# Designing an antibody Fv against serine acetyltransferase

Our target was a bacterial serine acetyltransferase: MKNVQEALLAPVIGDHVDIGAGAKIIGNITIGEHALIGANAVVTRDVPPYAIVAGIPAKVIGFTQKAGQ

We began with this Fv, numbered sequentially along each chain: VH: QVQLQQSGPELVKPGASVKMSCKASGYTFTEYYIGWVKQRTGQGLEWIGEILPNPDKAYYNEKFKDKATLTADKSSNTAYMQLSSLTSEDSAVYFCARALSPEDWPLAYWGQGTTVTVSS VL: DIELTQSPASLSASVGETVTITCRASGNINDRLAWYQQKQGKSPQLLVYKASTLADGVPSRFSGSGSGTQYSLKINSLQPEDFGSYYCQHAPVTKPKTFGGGTKLEIK

This is the structural model for those sequences.
């Protein structure tokens, strides 16, 4: 993070995002619509729409197969 | 190596439609966004929109949502853009480009461009 | 939507000089900024992303900097092959990806 004011900005979470239990979403980042955040993932980077992310730090491991809810 | 091969130049009349192609090779087509960019002669770049080939989801610049239609064919690894109701304002070079990675979205790999000329 | 104002619109410089091109955003873009080089008649090429990360294969004389609403591209020790146009782009994951108006760099 570049400075303290930027570090205090909250994440922006898109519509229909599924967030697994214990996931942590950290920093001034954007989570795209219909993304799936795996359980216990630590998300520190922007997540594109329809992406499936998992791990520590979270990485894109796939995309949803259909435009889902 | 990542390559995007675009279809050839188009000469079209006002009011018509045109559909251009962007054939991808050298990577897994369904894992990356493909963006589309317009450049009129002597002008800057305009972002038209982008598409994720699976689940075949497109996002548009509001300026172009009634002008451009983005689609993808997973079986041929080809993205398409159709422009409708053409006017002289649509005469431009149109680029397709692939995002750098699934996680980083600036446009790293560019096609050679398709020139569209709309003449009355 | 975010608007990007590039300056200068054009500039001339000699080989060996250092030049700086600026890009101002109408609101905070949180380092979601890329820089592209376009030589006349060619496709754009990515130089910098996330404001300061140099793309693979780009010479180290290029550097990006800035934060918030103010960003810069610096070219140290200008080479003849650096002639062309430069564009900044706001590249967020879910919003329109707006380009700046461009800067034409001419080598004296």
């Amino acid at each position: 993070m570049k400075n303290v004011q930027e570090a205090l900005l909250a994440p922006v979470i898109g519509d229909h995002v599924d967030i697994g239990a214990g996931a942590k979403i950290i920093g001034n980042i954007t989570i795209g619509e219909h993304a799936l955040i795996g359980a216990n993932a630590v998300v520190t980077r922007d997540v594109p729409p329809y992406a499936i992310v998992a791990g520590i730090p979270a990485k894109v491991i796939g995309f949803t197969q259909k435009a889902g809810q | 190596q990542v390559q995007l091969q675009q279809s050839g130049p188009e000469l079209v009349k006002p009011g018509a439609s045109v559909k251009m192609s962007c054939k991808a090779s050298g990577y897994t087509f369904t894992e990356y966004y493909i963006g589309w960019v317009k450049q009129r002669t002597g002008q800057g770049l305009e972002w038209i929109g982008e598409i994720l080939p699976n689940p075949d989801k497109a996002y548009y610049n509001e300026k172009f949502k009634d002008k451009a239609t983005l689609t993808a064919d997973k079986s041929s690894n080809t993205a398409y853009m159709q422009l409708s109701s053409l006017t002289s304002e649509d005469s431009a070079v149109y680029f397709c480009a692939r995002a750098l990675s699934p996680e980083d979205w600036p446009l790293a790999y560019w096609g050679q461009g398709t020139t569209v000329t709309v003449s009355s | 939507d975010i608007e990007l104002t590039q300056s200068p619109a054009s500039l001339s410089a000699s080989v060996g000089e250092t030049v700086t091109i600026t890009c101002r955003a109408s609101g905070n873009i949180n380092d979601r900024l890329a820089w592209y080089q376009q030589k006349q008649g060619k496709s754009p090429q990515l130089l910098v992303y996330k404001a300061s990360t140099l793309a693979d294969g780009v010479p180290s004389r290029f550097s990006g900097s800035g934060s918030g609403t103010q960003y810069s591209l610096k070219i140290n020790s200008l080479q003849p092959e650096d002639f062309g146009s430069y564009y900044c782009q706001h590249a967020p994951v879910t919003k329109p990806k707006t380009f700046g108006g461009g800067t034409k760099l001419e080598i004296k």

Every structure and outcome here is a model's prediction, untested by experiment.

## The heavy-chain loops

The first variant changed heavy Leu52 to His, in CDR-H2, where the leucine rested against target Phe63. It was predicted to bind about as tightly as the parent sequence, meaning the best design so far. Histidine met the same ring, so either side chain apparently served. Leucine stayed.

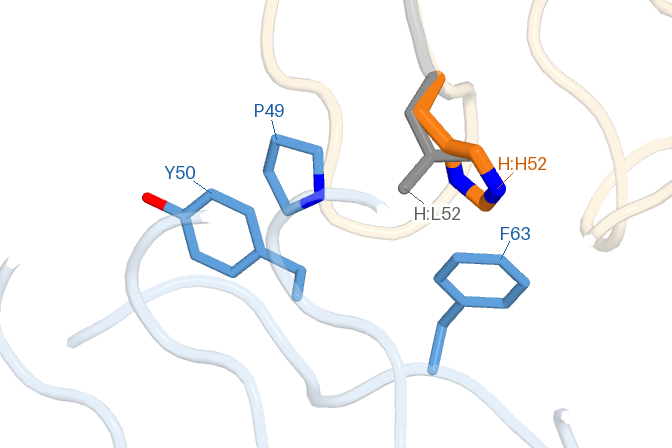
Heavy Leu52 to His, with the old side chain gray, the new one orange, and target Pro49, Tyr50 and Phe63 blue. In every panel, a dashed line is a polar contact in that particular model; the discussion ignores those that don't recur across predictions.

Next came heavy Asp104 to Arg, in CDR-H3, where the aspartate formed a salt bridge with target Arg45. The predicted change in binding was a decrease, and we kept aspartate. The variant could not be placed reliably, so repulsion between the two arginines is only a plausible explanation.

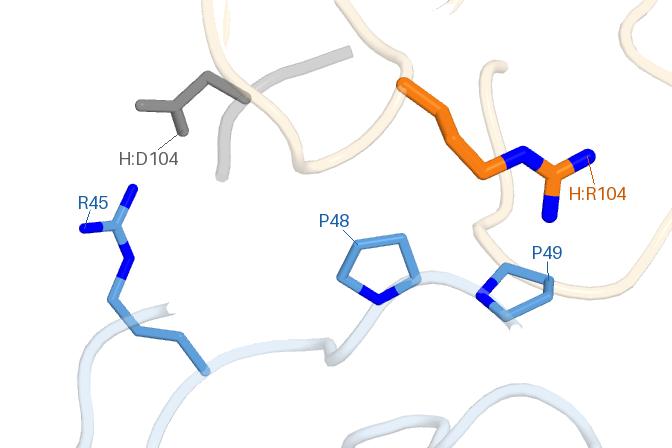
Heavy Asp104 to Arg, laid onto the earlier design's pose, with target Arg45, Pro48 and Pro49.

Then two replacements came together: heavy Pro55 to Gln and heavy Pro102 to Arg. The first proline, in CDR-H2, lay against target Tyr50 and Lys66, and the second, in CDR-H3, against target Val60. Predicted binding improved greatly, and this became the parent sequence.

Gln55 kept those contacts and hydrogen-bonded to the target's Thr64 side chain and the backbone of Thr64 and Gln65. Arg102 bonded to the backbone of target Val60 and reached Phe63, whose backbone also gained a bond from heavy Asn54. Proline cannot donate hydrogen bonds, so supplying donors probably helped, though we cannot divide the credit.

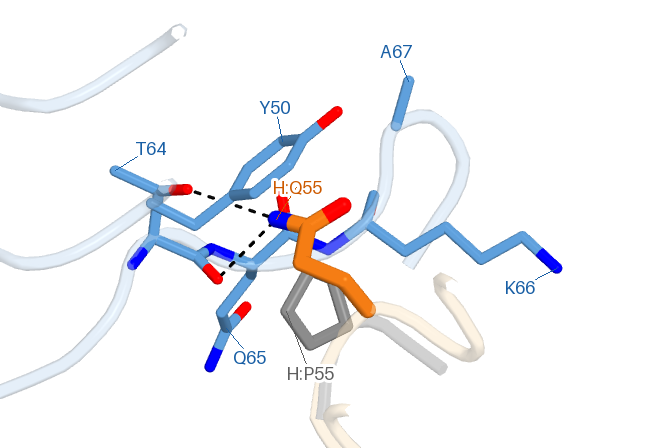
Heavy Pro55 to Gln, with target Tyr50 and Thr64 through Ala67.

## Across the heavy and light chains

The next variant combined heavy Lys57 to Ile with light Arg32 to Thr. The CDR-H2 lysine touched target Tyr50, while the CDR-L1 arginine paired with target Asp46 and bonded to the backbone of target Asn28. This variant was predicted to bind less tightly than the parent sequence and was dropped. Ile57 still met Tyr50 and added target Lys66, but Thr32 had no lasting contact, making the missing arginine the likelier cause.

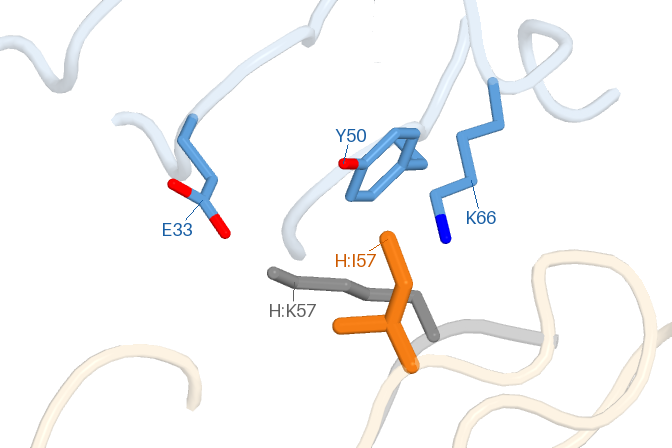
Heavy Lys57 to Ile, with target Glu33, Tyr50 and Lys66.

Now consider heavy Glu103 to Trp with light Val93 to Phe. The CDR-H3 glutamate bonded to the backbone of target Val60, and the CDR-L3 valine sat against target Thr30, Asp46 and Pro48. The computed effect was a decrease in binding, so neither was kept. Trp103 spread over target Arg45, Val53 and Ala58 through Val60, while Phe93 covered target Asp46 through Pro49. The lost Val60 bond and Thr30 contact may have mattered more than the added surface.

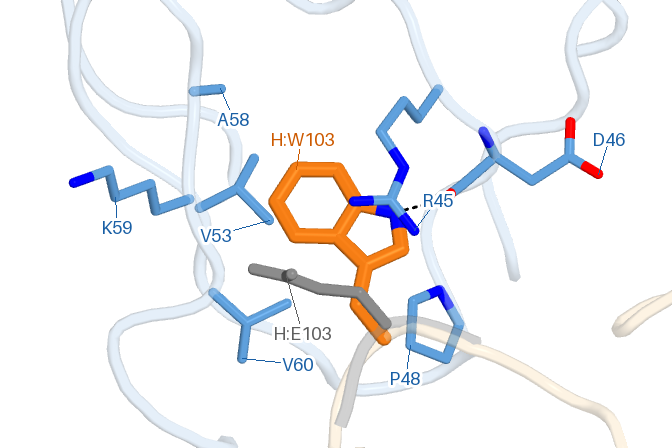
Heavy Glu103 to Trp, with target residues including Arg45, Asp46, Val53 and Val60.

Another pair was heavy Arg102 to Tyr and light Lys50 to Asp. The arginine held target Val60 and Phe63, and the CDR-L2 lysine sat near the like charge of target Arg45. Modelled binding suffered badly, and the parent sequence stood. Asp50 gained a salt bridge to Arg45 and Tyr102 preserved the packing, but bonds to the target backbone at Val60, Phe63 and Gln65 disappeared. Those losses perhaps outweighed the charge pairing, although neither replacement was tested alone.

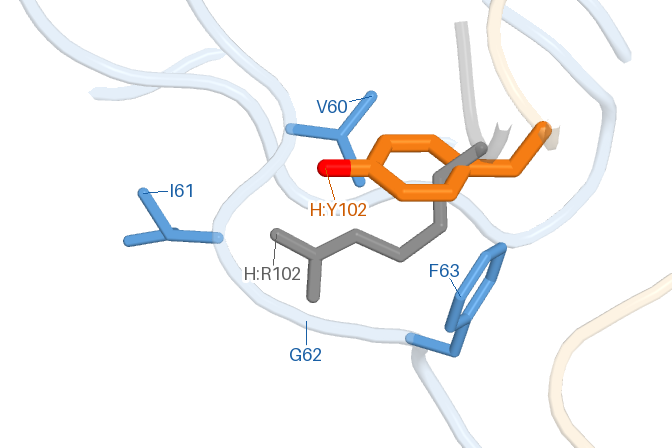
Heavy Arg102 to Tyr, with target Val60 through Phe63.

Back in CDR-H2, we come to heavy Tyr59 to Glu. The tyrosine hydrogen-bonded to target Glu33 and leaned on target Pro49. The variant was expected to bind more weakly than the parent sequence and was set aside. Glutamate put a negative charge beside Glu33, probably trading a hydrogen bond for repulsion.

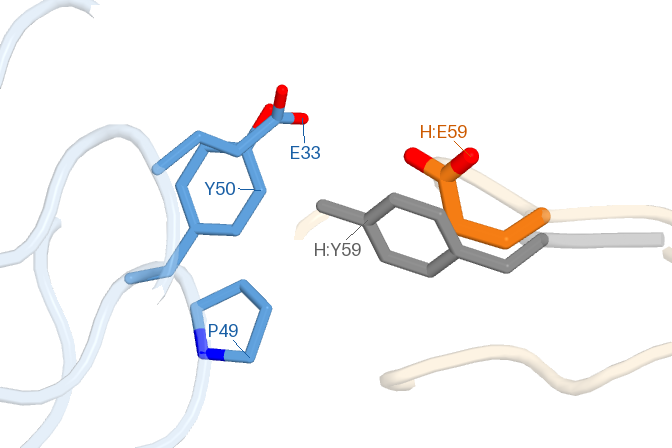
Heavy Tyr59 to Glu, with target Glu33, Pro49 and Tyr50.

Light Arg32 to Asn revisited the residue that engaged target Asn28 and Asp46, this time alone. Predicted affinity decreased, so arginine stayed. Asparagine only grazed Asp46. Like threonine earlier, it presumably lacked the reach and charge this acidic spot favored.

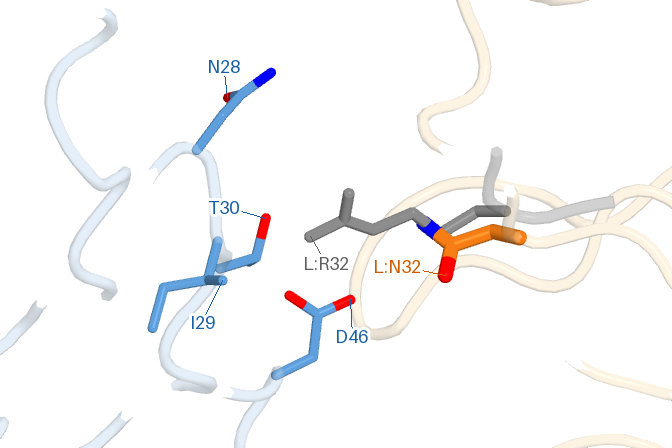
Light Arg32 to Asn, with target Asn28, Ile29, Thr30 and Asp46.

## Around target Phe63 and Pro48

In CDR-H1, heavy Tyr33 to Lys replaced a residue that bonded to the backbone of target Pro49 and touched target Phe63. Binding suffered in the prediction, and we kept tyrosine. Lysine found no stable partner, and several CDR-H2 contacts went too, suggesting that the ring helped seat this region.

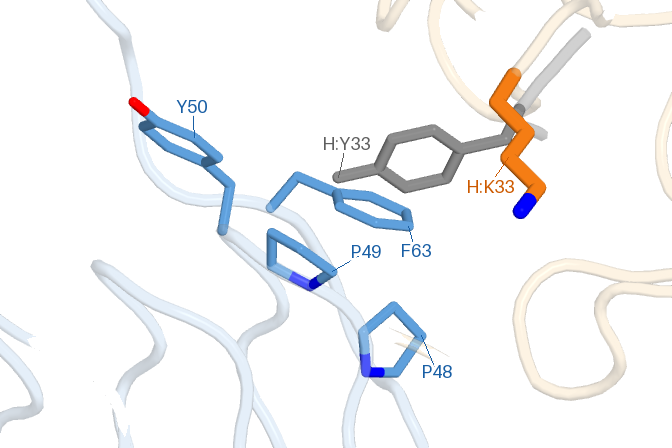
Heavy Tyr33 to Lys, with target Pro48, Pro49, Tyr50 and Phe63.

In CDR-H2, heavy Asn54 to Lys replaced a residue that bonded to the backbone of target Phe63 and Thr64. This variant was predicted to bind more tightly and became the parent sequence. Lysine retained the Phe63 bond and lay along target Phe63, Thr64 and Gln65. With no salt bridge in sight, the gain probably came from packing its long hydrocarbon stem.

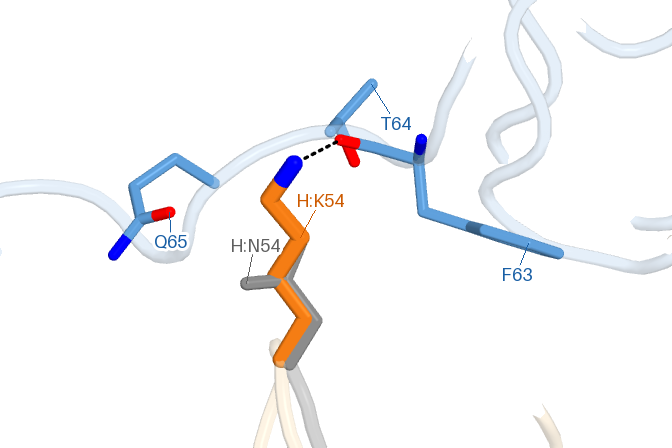
Heavy Asn54 to Lys, with target Phe63, Thr64 and Gln65.

Then came heavy Trp105 to Met, in CDR-H3, where tryptophan rested on target Pro48. The computed change was an increase in binding, and methionine was carried forward. It touched the same proline, so the contacts did not explain the gain. A slimmer, flexible side chain may simply have fitted more easily.

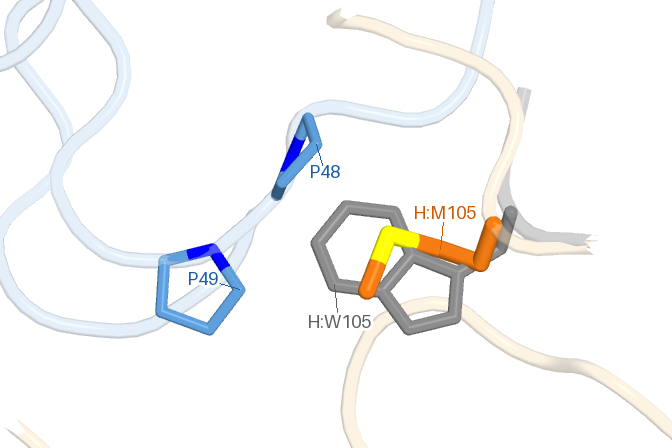
Heavy Trp105 to Met, with target Pro48 and Pro49.

The following variant joined heavy Gln55 to Trp with heavy Lys57 to Met. Both original residues touched target Tyr50, and the glutamine also bonded to target Thr64 and Gln65. Predicted binding suffered severely, and both were discarded. Met57 stayed on Tyr50. Trp55 left it and reached target Gln69, keeping only the hydrogen bond to the Thr64 backbone, while heavy Lys54 lost its bond to target Phe63. The bulky ring may have disrupted this polar network, though methionine could share the blame.

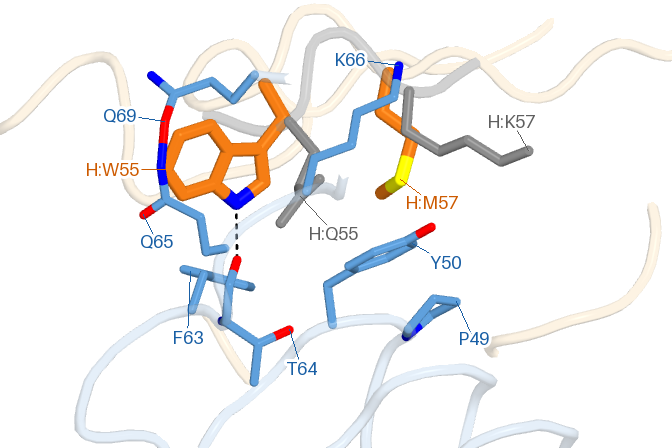
Heavy Gln55 to Trp and Lys57 to Met, with target residues including Tyr50, Phe63 through Lys66, and Gln69.

## The rim of the interface

Heavy Glu31 to Ile altered a CDR-H1 residue that just brushed target Gly62 and Phe63. The variant was predicted to bind far less tightly than the parent sequence, so glutamate stayed. Isoleucine settled against Phe63, and heavy Tyr33 lost its contact there. Competition for that ring is possible, but the contacts hardly account for so large a drop.

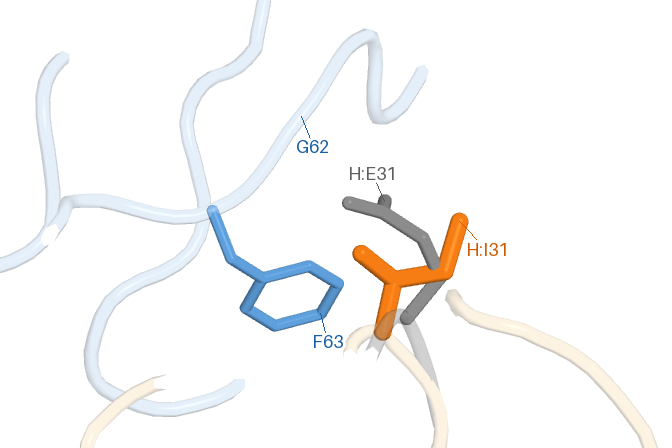
Heavy Glu31 to Ile, with target Gly62 and Phe63.

Light Asn28 to Asp changed a CDR-L1 residue with no consistent target contact. There was essentially no change in computed binding, and the parent sequence stood. Aspartate found no steady partner either, which probably explains why its charge mattered little.

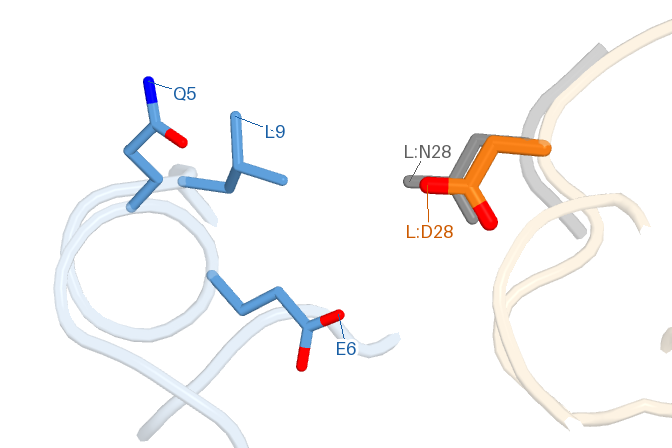
Light Asn28 to Asp, with target Gln5, Glu6 and Leu9.

Heavy Asp56 to Glu lengthened a CDR-H2 side chain that scarcely reached target Lys66. Predicted binding was largely unaffected, and aspartate remained. Glutamate did form a salt bridge with Lys66, but the cost of shedding water and fixing two flexible side chains may have cancelled the benefit.

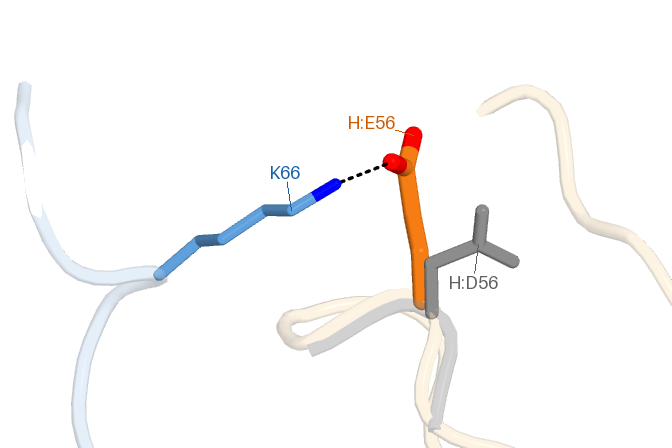
Heavy Asp56 to Glu, with target Lys66.

## The interface as a whole

The best design carried four heavy-chain replacements: Asn54 to Lys, Pro55 to Gln, Pro102 to Arg and Trp105 to Met. It was predicted to bind far better than the start, with a confidently modelled interface.

Here is its sequence: VH: QVQLQQSGPELVKPGASVKMSCKASGYTFTEYYIGWVKQRTGQGLEWIGEILPKQDKAYYNEKFKDKATLTADKSSNTAYMQLSSLTSEDSAVYFCARALSREDMPLAYWGQGTTVTVSS VL: DIELTQSPASLSASVGETVTITCRASGNINDRLAWYQQKQGKSPQLLVYKASTLADGVPSRFSGSGSGTQYSLKINSLQPEDFGSYYCQHAPVTKPKTFGGGTKLEIK

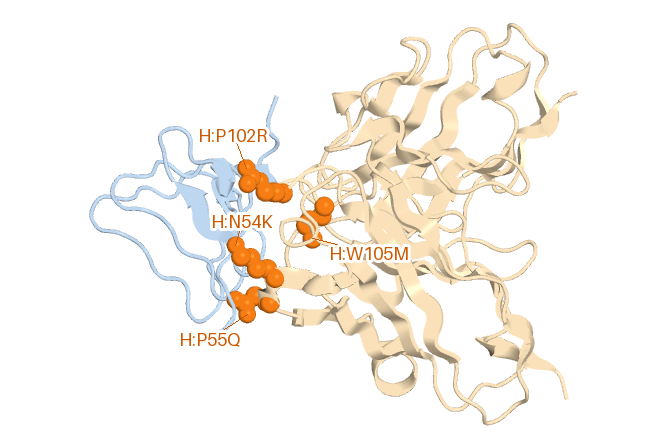
The final complex, with the target pale blue, the binder pale orange and the side chains that differ from the start as orange spheres.

So what did this target want? The predictions favored long, polar side chains that bonded to its backbone from Val60 to Gln65 while packing alongside it: heavy Lys54, Gln55, Arg102 and Glu103. They favored tyrosines at heavy 33 and 59 around target Pro49, arginine at light 32 for target Asp46, and methionine over tryptophan at heavy 105, against target Pro48. Heavy 52 accepted leucine or histidine.

They argued against introducing like charges near target Glu33 or Arg45, shortening light 32, or putting isoleucine at heavy 31. Aromatic replacements at heavy 55, 102 and 103 also fared poorly, though each came with a second change. Above all, extra packing or a new salt bridge did not improve predicted binding when existing bonds to the target's backbone were widely disturbed.